Mutating a nanobody against a periplasmic amino acid transport protein

The target is the periplasmic component of an ABC-type amino acid transport/signal transduction system from Pseudomonadota.

Target sequence, possibly a single domain: MNAKSLVTAALLIAGSSLAAQAADTINVATNIANVPFEFQDGSGTLMGFEVDIMRLVGEKLGKPVEFQEMPFQSLFAAVQSTRSDVAIGSITITPTRMEQVAFTQPMFDADQCLTVGAKSGIEGVEGMEGKTLAVITGTTGEIWASESEGKLKFASISRYDGNQDPMMDIATGRIDGFVHDCPIDAYYIKDKPQFKIVATIPTNEQFGLMLPKNSPILEGVNKAITELKESGEMAKLHEKWFGMAPAEDSSTVKVLPMPGL

Starting nanobody, numbered sequentially along the chain: QVQLQESGGGLVQPGGSLRLSCTASESILSFYLLGWYRQISGKERELVARINDIYPSIDYSDSVKGRFTITRDNTKNTVYLQMNSLKRGDTAVYYCNAVEYPRGNGKNIWGQGTQVTVSS

Structure prediction before any mutation:
């Protein structure tokens, strides 16, 4: 081979290698204001439970991961158009969404939690009889509280909006308990011993990674989730971000079928 | 920021029909509650119809059951309210509402409203 032929072959090999690397990148659409799942720290560094999951998924697939930050509402269009390969954002798996997009197996249970003052003596939801319960208007917690009021006999339901802090009113004794998203409240209270989660209220809501309907990487990404569960890495990520090990029967631990199969 | 735009309001005679549309500036797959409320002059805003995507159900107020139907078209990011057998008491400003989940704060998004007037 003369020197000109070797240079031509090297350029073709180099071009093929660069194209292969670029084609292999997993582009991840992500929310940026969803603590502790995906968020920015004070320096603008993206972090969180699902960010860590996607980095480990990339490692298991031997593919670089790049994040594109956007509002929650934009995640769906990004995946549907295939501009993004995967979306993260604590995305609930629903039948309506599965008509338009695909999900991995569930990897998180999106339950509601009852939080009370640690010294209140309240145990479980039954301990709220004759007590004041806080909820945020427009949430699953509000719906549950309204449906449960007749059975559990709360003294009242205090409905907050996003400009109020029910946790502060627990701390001062103005309300007795707060029903809200477990992962958000577990993260909020993990270093605050004046609060205590005393009940988990199942909602059957589960989070999964969201992909295009016919994604060529869906099965590979789902297999990576299975491997993270079986190795205990998923449980370690849960403890890192939420301050406690996941329940043994939770979606974070159990290998589950992909939804719609 | 997501915007909701209502259309299809107007003047109609009793017993007539209207179809309201609410088009979102982003995908409606991001919402878990989609609905229509109304404000009758001199009264507080009240629920008319609501789709719950978490526990799949459709809720109607008693005053509209059997006459109104809420539907959605996810490809057009649009929610519809088919209003049949309209009565003078249905005269109101009708508002589209969407609630985003699972952001934890239950953010409500409201349209600007569209007037429906039932009059002979």
């Amino acid at each position: 081979m003369n020197a000109k032929s070797l240079v031509t072959a090297a350029l073709l090999i180099a071009g093929s290698s660069l194209a292969a690397q670029a084609a292999d990148t997993i582009n991840v659409a992500t929310n940026i204001a969803n603590v502790p799942f995906e968020f920015q720290d004070g320096s603008g560094t993206l972090m969180g439970f699902e960010v860590d999951i996607m980095r480990l998924v990339g490692e298991k697939l031997g593919k670089p991961v790049e994040f594109q930050e956007m509002p929650f509402q934009s995640l769906f269009a990004a995946v549907q158009s295939t501009r993004s390969d995967v979306a993260i954002g604590s995305i609930t798996i629903t039948p309506t969404r599965m008509e338009q997009v695909a999900f991995t197996q569930p990897m998180f249970d999106a339950d509601q939690c009852l939080t009370v003052g640690a010294k209140s003596g309240i145990e479980g939801v039954e301990g709220m009889e004759g007590k004041t319960l806080a909820v945020i208007t427009g949430t699953t917690g509000e719906i549950w509280a309204s449906e449960s009021e007749g059975k559990l006999k709360f003294a009242s339901i205090s409905r907050y909006d996003g400009n109020q802090d029910p946790m502060m009113d627990i701390a001062t004794g103005r309300i007795d308990g707060f029903v809200h998203d477990c992962p958000i409240d577990a993260y909020y209270i993990k270093d605050k011993p004046q609060f205590k989660i005393v009940a988990t209220i199942p909602t059957n809501e589960q989070f999964g990674l969201m992909l295009p309907k016919n994604s060529p990487i869906l099965e590979g990404v789902n297999k990576a989730i299975t491997e993270l569960k079986e190795s205990g890495e998923m449980a370690k990520l849960h403890e890192k971000w939420f301050g406690m090990a996941p329940a043994e029967d939770s979606s974070t631990v159990k290998v589950l079928p992909m939804p719609g199969l | 920021q997501v915007q909701l735009q209502e259309s299809g309001g107007g003047l109609v005679q009793p017993g007539g029909s209207l179809r309201l549309s609410c088009t979102a500036s982003e995908s409606i797959l991001s919402f878990y509650l989609l609905g229509w409320y109304r404000q009758i002059s001199g009264k507080e805003r009240e629920l008319v119809a609501r789709i719950n995507d978490i526990y799949p159900s459709i809720d109607y107020s008693d005053s509209v059951k059997g006459r109104f139907t809420i539907t959605r078209d996810n490809t057009k990011n649009t929610v519809y309210l088919q209003m049949n057998s309209l009565k003078r008491g249905d005269t109101a400003v009708y508002y589209c509402n969407a609630v985003e989940y699972p952001r934890g704060n239950g953010k409500n998004i409201w349209g600007q409203g569209t007037q429906v007037t039932v009059s002979s």

All structures and binding effects described here are computed, not measured.

The starting nanobody serves as the reference, and the first step puts asparagine in place of its Gly106, a CDR3 residue that grazes the target's Thr137. Predicted affinity is essentially unchanged. Asn106 hydrogen-bonds to the Thr137 backbone and the binder's Leu33 settles against the target's Ile143, but the binder's Asp53 stops packing against the target's Thr96. The gains and the loss may cancel, and the reference stays.

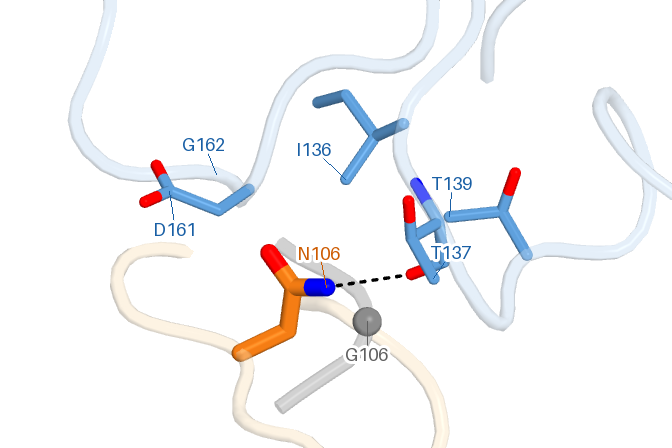
Asparagine in place of Gly106 near the target's Thr137 and Thr139, with the old side chain gray, the new one orange and target residues blue. Here and below, any dashes link polar atoms that lie close in one sampled model; a bond that most other predictions lack is treated as absent in the text.

Step two tries methionine in place of Leu33 in CDR1, which only brushes the target's Gly138. The variant underperforms in silico and is dropped. It cannot be placed reliably on the target, and so faint an original contact does not explain why.

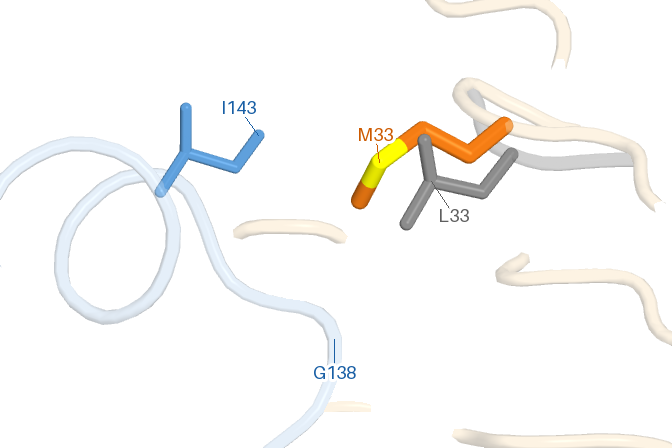
Methionine in place of Leu33, with the target's Gly138 and Ile143.

Next comes aspartate in place of Glu100, a CDR3 residue that lies against the target's Phe72 and hydrogen-bonds to its Gln73. Predicted affinity falls, so glutamate stays. The variant's pose is uncertain, but aspartate keeps the charge while losing a methylene group, which suggests that reach matters here.

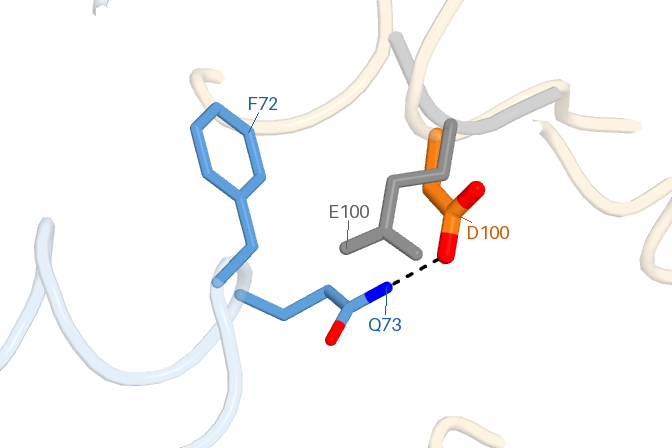
Aspartate in place of Glu100, with the target's Phe72 and Gln73.

In CDR1, Tyr32 hydrogen-bonds to the backbone of the target's Gly138, and step four puts asparagine in its place. The design is predicted to bind about as well as the reference, which is retained. Asn32 hydrogen-bonds to the target's Arg97 instead, so one polar contact apparently substitutes for another.

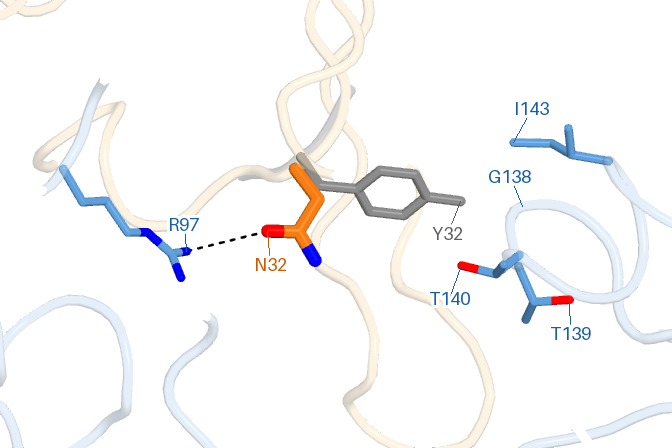
Asparagine in place of Tyr32, with the target's Arg97, Gly138 and Thr140.

Step five places leucine at Asp53 in CDR2, whose side chain nestles against the target's Thr96, with a hydrogen bond joining the two residues. Predicted affinity decreases sharply, and the mutation is discarded. No trustworthy pose emerges. Leucine is similar in shape to aspartate but its side chain cannot hydrogen-bond, so losing the polar contact is a likely cause.

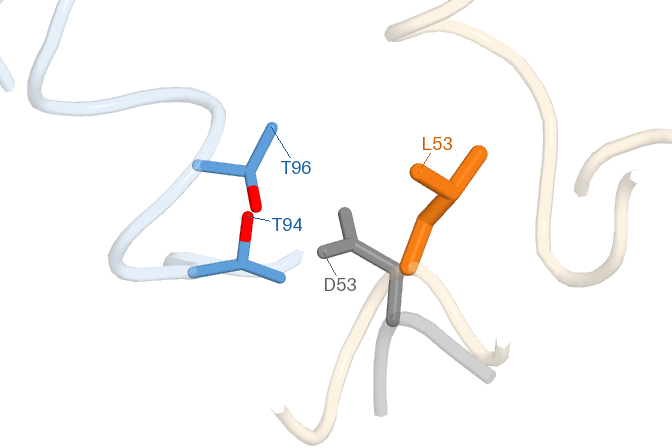
Leucine in place of Asp53, with the target's Thr94 and Thr96.

Step six combines methionine in place of Leu29 with serine in place of Asn108. Leu29, in CDR1, rests against the target's Phe76, Arg97 and Gln100, and its backbone hydrogen-bonds to Arg97. Asn108, in CDR3, just skims the target's Thr137. The pair is predicted to destabilize the complex and is set aside. The pose is unresolved. Leu29 has more contact to lose, but the two effects cannot be separated.

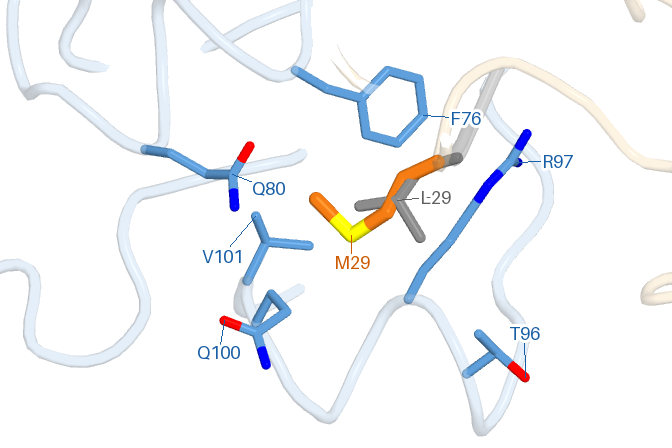
Methionine in place of Leu29, with the target's Phe76, Arg97 and Gln100.

Another pair follows: phenylalanine in place of Tyr55 and tryptophan in place of Tyr101. Tyr55, in CDR2, leans on the target's Thr140 and Thr203, while Tyr101, in CDR3, sits loosely among the target's Phe72, Thr92, Arg97, Gln112, Asp181 and Glu205. This design is predicted to bind worse, leaving the reference in place. Its docking is uncertain. A bulkier ring may fit poorly in the mostly polar surroundings of position 101, though the hydroxyl removed at position 55 could also matter.

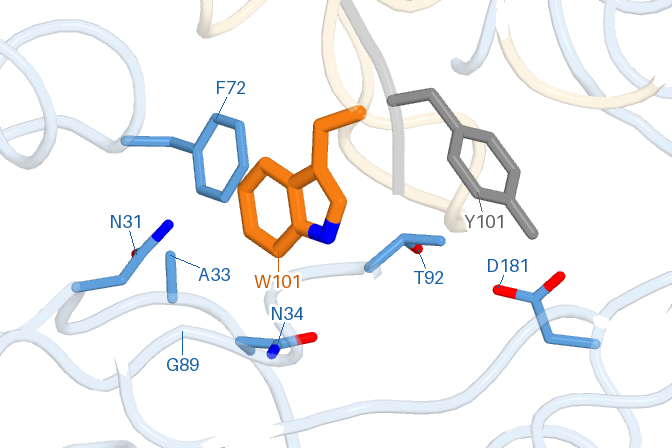
Tryptophan in place of Tyr101, with the target's Phe72, Thr92 and Asp181.

Step eight introduces proline in place of Arg103, a CDR3 residue in light contact with the target's Ala33 and Ile184. Predicted affinity decreases, and arginine is kept. The model gives no dependable pose. Proline removes a positive charge and restricts the loop's backbone, and either change could be responsible.

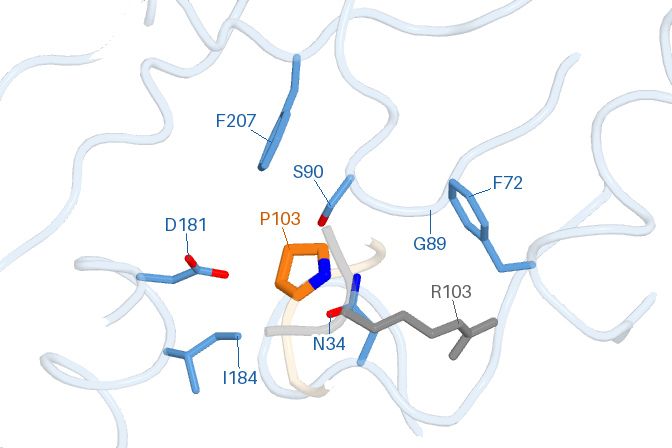
Proline in place of Arg103, with the target's Phe72, Asp181 and Ile184.

Step nine puts aspartate in place of the loosely seated Tyr101, together with glutamine in place of Lys107, a CDR3 residue with no persistent target contact. The double mutant outperforms the reference in silico and becomes the new reference. Asp101 packs against the target's Phe72 and forms a salt bridge with its Arg97, while Gln107 still holds no steady contact.

The surrounding interface shifts too. The binder's Tyr32 trades its hydrogen bond to the target's Gly138 for bonds to Thr92 and Glu205, and the binder's Tyr55 comes to rest on the target's Ile143. The binder's Glu26 and Ile54 loosen from the target's Gln73 and Glu205, respectively. Pairing an acid with Arg97 is a plausible source of the gain, but neither mutation is tested alone.

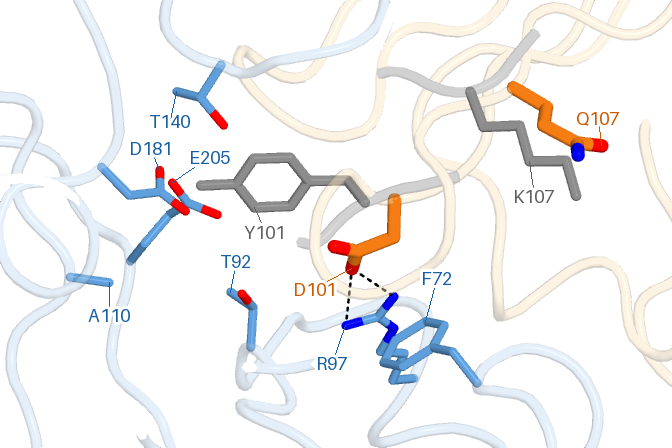
Aspartate in place of Tyr101 and glutamine in place of Lys107, with the target's Phe72, Arg97 and Glu205.

Step ten tries phenylalanine in place of Leu29, which now sits against the target's Phe76, Thr96, Arg97 and Gln100 and keeps its backbone hydrogen bond to Arg97. Predicted affinity falls steeply, so leucine remains. The variant has no convincing pose. These helical target residues may form a niche that fits leucine but not a larger, rigid ring.

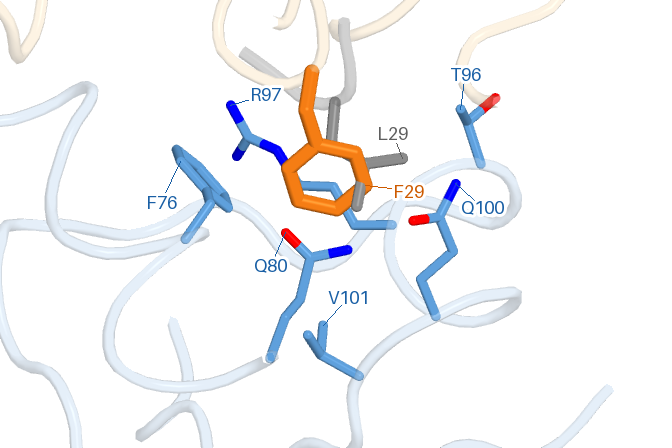
Phenylalanine in place of Leu29, with the target's Phe76, Thr96, Arg97 and Gln100.

Serine in place of Asp53, the hydrogen-bond partner of the target's Thr96, is step eleven. The mutation is predicted to destabilize the complex greatly and is not kept. The binding mode becomes uncertain. Since both serine and leucine fare badly, polarity alone seems insufficient, and the position probably needs the reach or charge of aspartate's carboxylate.

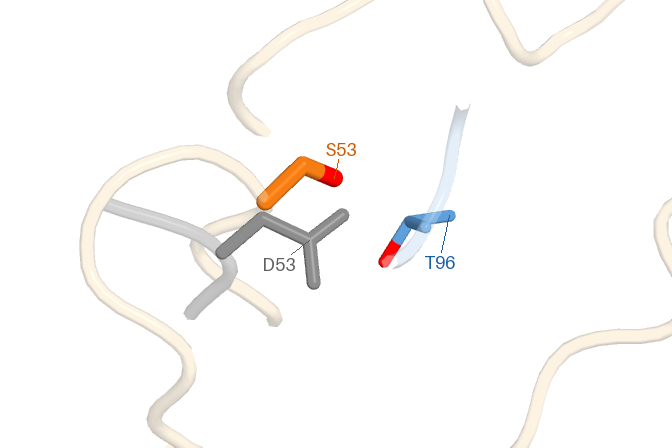
Serine in place of Asp53, with the target's Thr96.

Step twelve puts alanine in place of Asp53 and asparagine in place of Asp101. The former residue bonds to the target's Thr96, and the latter touches Phe72 and pairs with Arg97. The variant is predicted to bind far worse, and both aspartates stay. It cannot be positioned with confidence. Neither new side chain carries a charge, but because changes at position 53 are already so costly alone, this says little about Asn101.

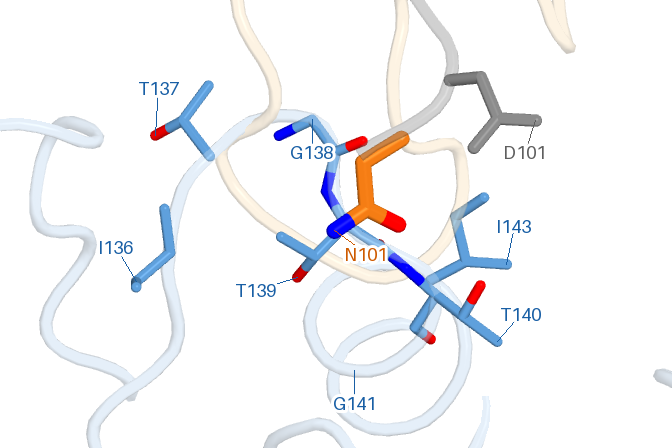
Asparagine in place of Asp101, with the target's Thr137, Gly138, Thr139 and Thr140.

Step thirteen pairs phenylalanine in place of Leu29 with threonine in place of Asp53, both of which contact the target's Thr96. The design underperforms badly in silico and is discarded. Its pose is again unreliable. Phe29 alone is enough for a large loss, so threonine evidently offers no rescue, and its own effect is unknown.

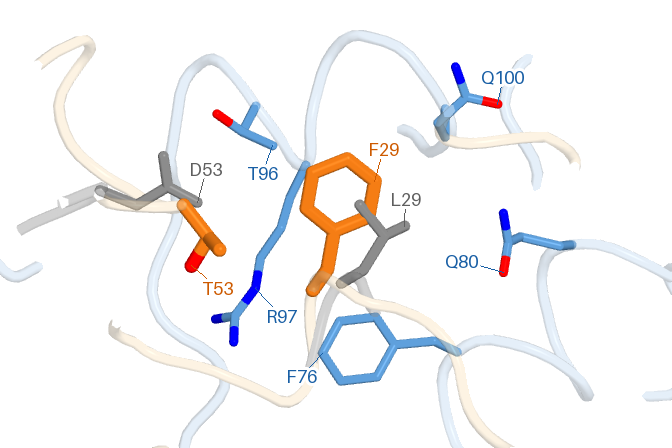
Phenylalanine in place of Leu29 and threonine in place of Asp53, with the target's Phe76, Thr96 and Arg97.

In step fourteen, aspartate goes in place of Glu26, a CDR1 residue that grazes the target's Gln73 and Ser74. Predicted affinity holds level, and the reference stands. Asp26 makes similarly faint contact with the target's Gln73 and Ala77, so side-chain length seems to matter little here.

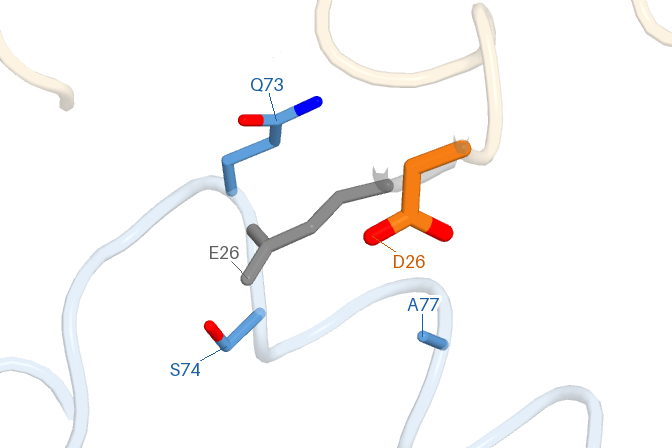
Aspartate in place of Glu26, with the target's Gln73, Ser74 and Ala77.

Step fifteen puts arginine in place of Tyr55, which lies against the target's Ile143. Predicted affinity rises, and this variant takes over as the reference. Arg55 preserves the Ile143 contact. The binder's Glu26 returns to the target's Gln73, its Ile54 meets the target's Thr140, and its Val99 moves from the target's Gly138 to Thr137. Arginine's hydrocarbon stem can pack much as the ring did, while its positive tip may suit the target's nearby Glu147.

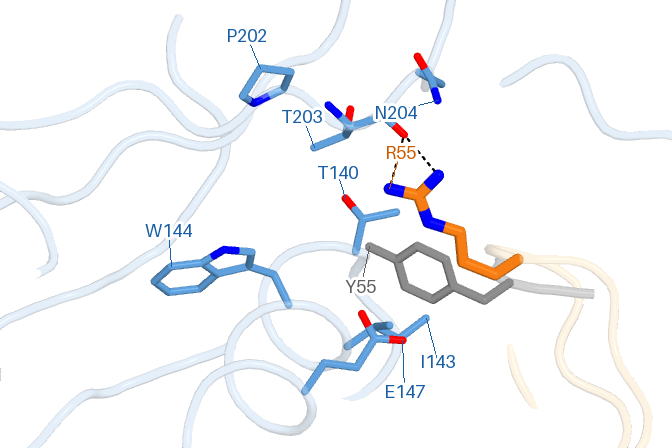
Arginine in place of Tyr55, with the target's Thr140, Ile143 and Glu147.

Step sixteen tries isoleucine in place of Ser30, a CDR1 residue tucked against the target's Phe72, Gln73 and Phe76. The change is neutral in silico and is not carried forward. Ile30 touches Gln73 and Phe76 but loses Phe72, and the binder's Glu26 slips off Gln73. Any benefit from added hydrophobic surface may be offset by these losses.

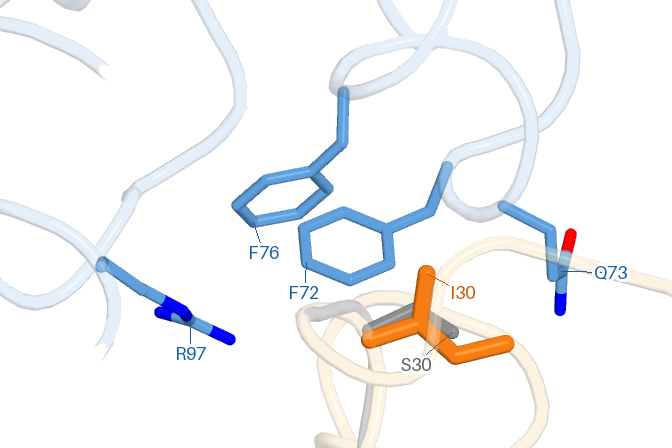
Isoleucine in place of Ser30, with the target's Phe72, Gln73 and Phe76.

Step seventeen puts methionine in place of Glu100, which by now only brushes the target's Gln73. Predicted affinity increases greatly, and the variant becomes the reference. Met100 packs against Gln73, although the binder's Ile54 loses a contact with the target's Ile143. Unlike aspartate, methionine retains the long reach, and it may avoid the cost of partly burying an unpaired charge. The contacts alone do not account for so large a gain.

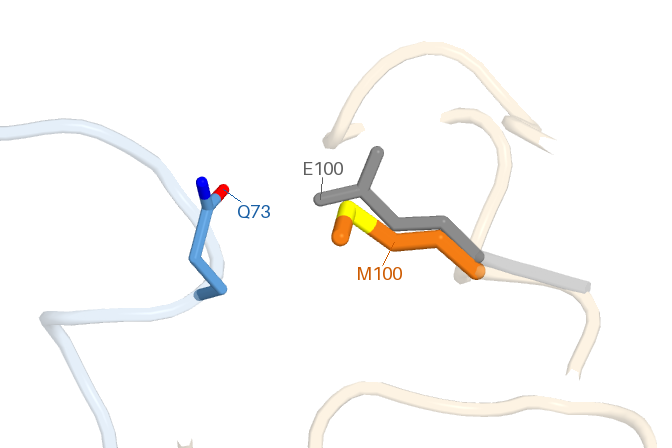
Methionine in place of Glu100, with the target's Gln73.

This design is the best overall. It carries Arg55, Met100, Asp101 and Gln107, has a confidently modelled interface, and is predicted to bind far better than the starting nanobody.

Final nanobody: QVQLQESGGGLVQPGGSLRLSCTASESILSFYLLGWYRQISGKERELVARINDIRPSIDYSDSVKGRFTITRDNTKNTVYLQMNSLKRGDTAVYYCNAVMDPRGNGQNIWGQGTQVTVSS

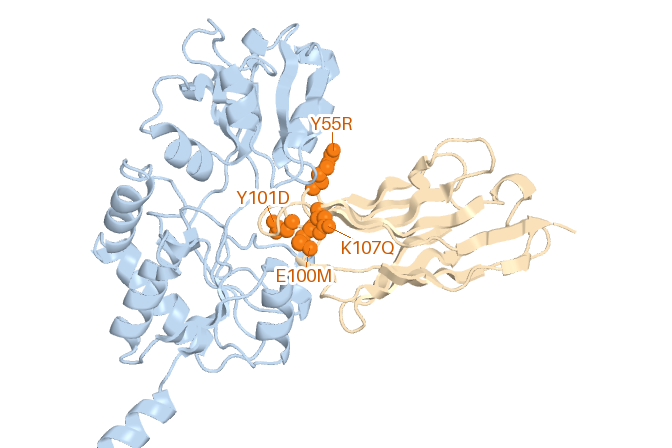
The final complex, with the target pale blue, the binder pale orange and the side chains that differ from the start as orange spheres.

The predictions favor a binder that covers the target's helical residues Phe72, Gln73, Phe76, Thr96, Arg97 and Gln100. On the binder, that means leucine at position 29, aspartate at 53 to hydrogen-bond with Thr96, and a long, uncharged side chain such as methionine at 100 against Gln73.

They also favor complementary charges. In the final model, the binder's Asp101 forms a salt bridge with the target's Arg97, its Arg55 with the target's Glu147, and its Arg103 with the target's Asp181 and Glu205. Arg103 also lies against the target's Phe72, Ser90 and Phe207.

Binder positions 26, 30, 32 and 106 tolerate the substitutions tried, with no predicted gain. The predictions argue most strongly against replacing Asp53 or putting an aromatic ring at 29, and also against methionine at 33, a shortened acid at 100 and proline at 103.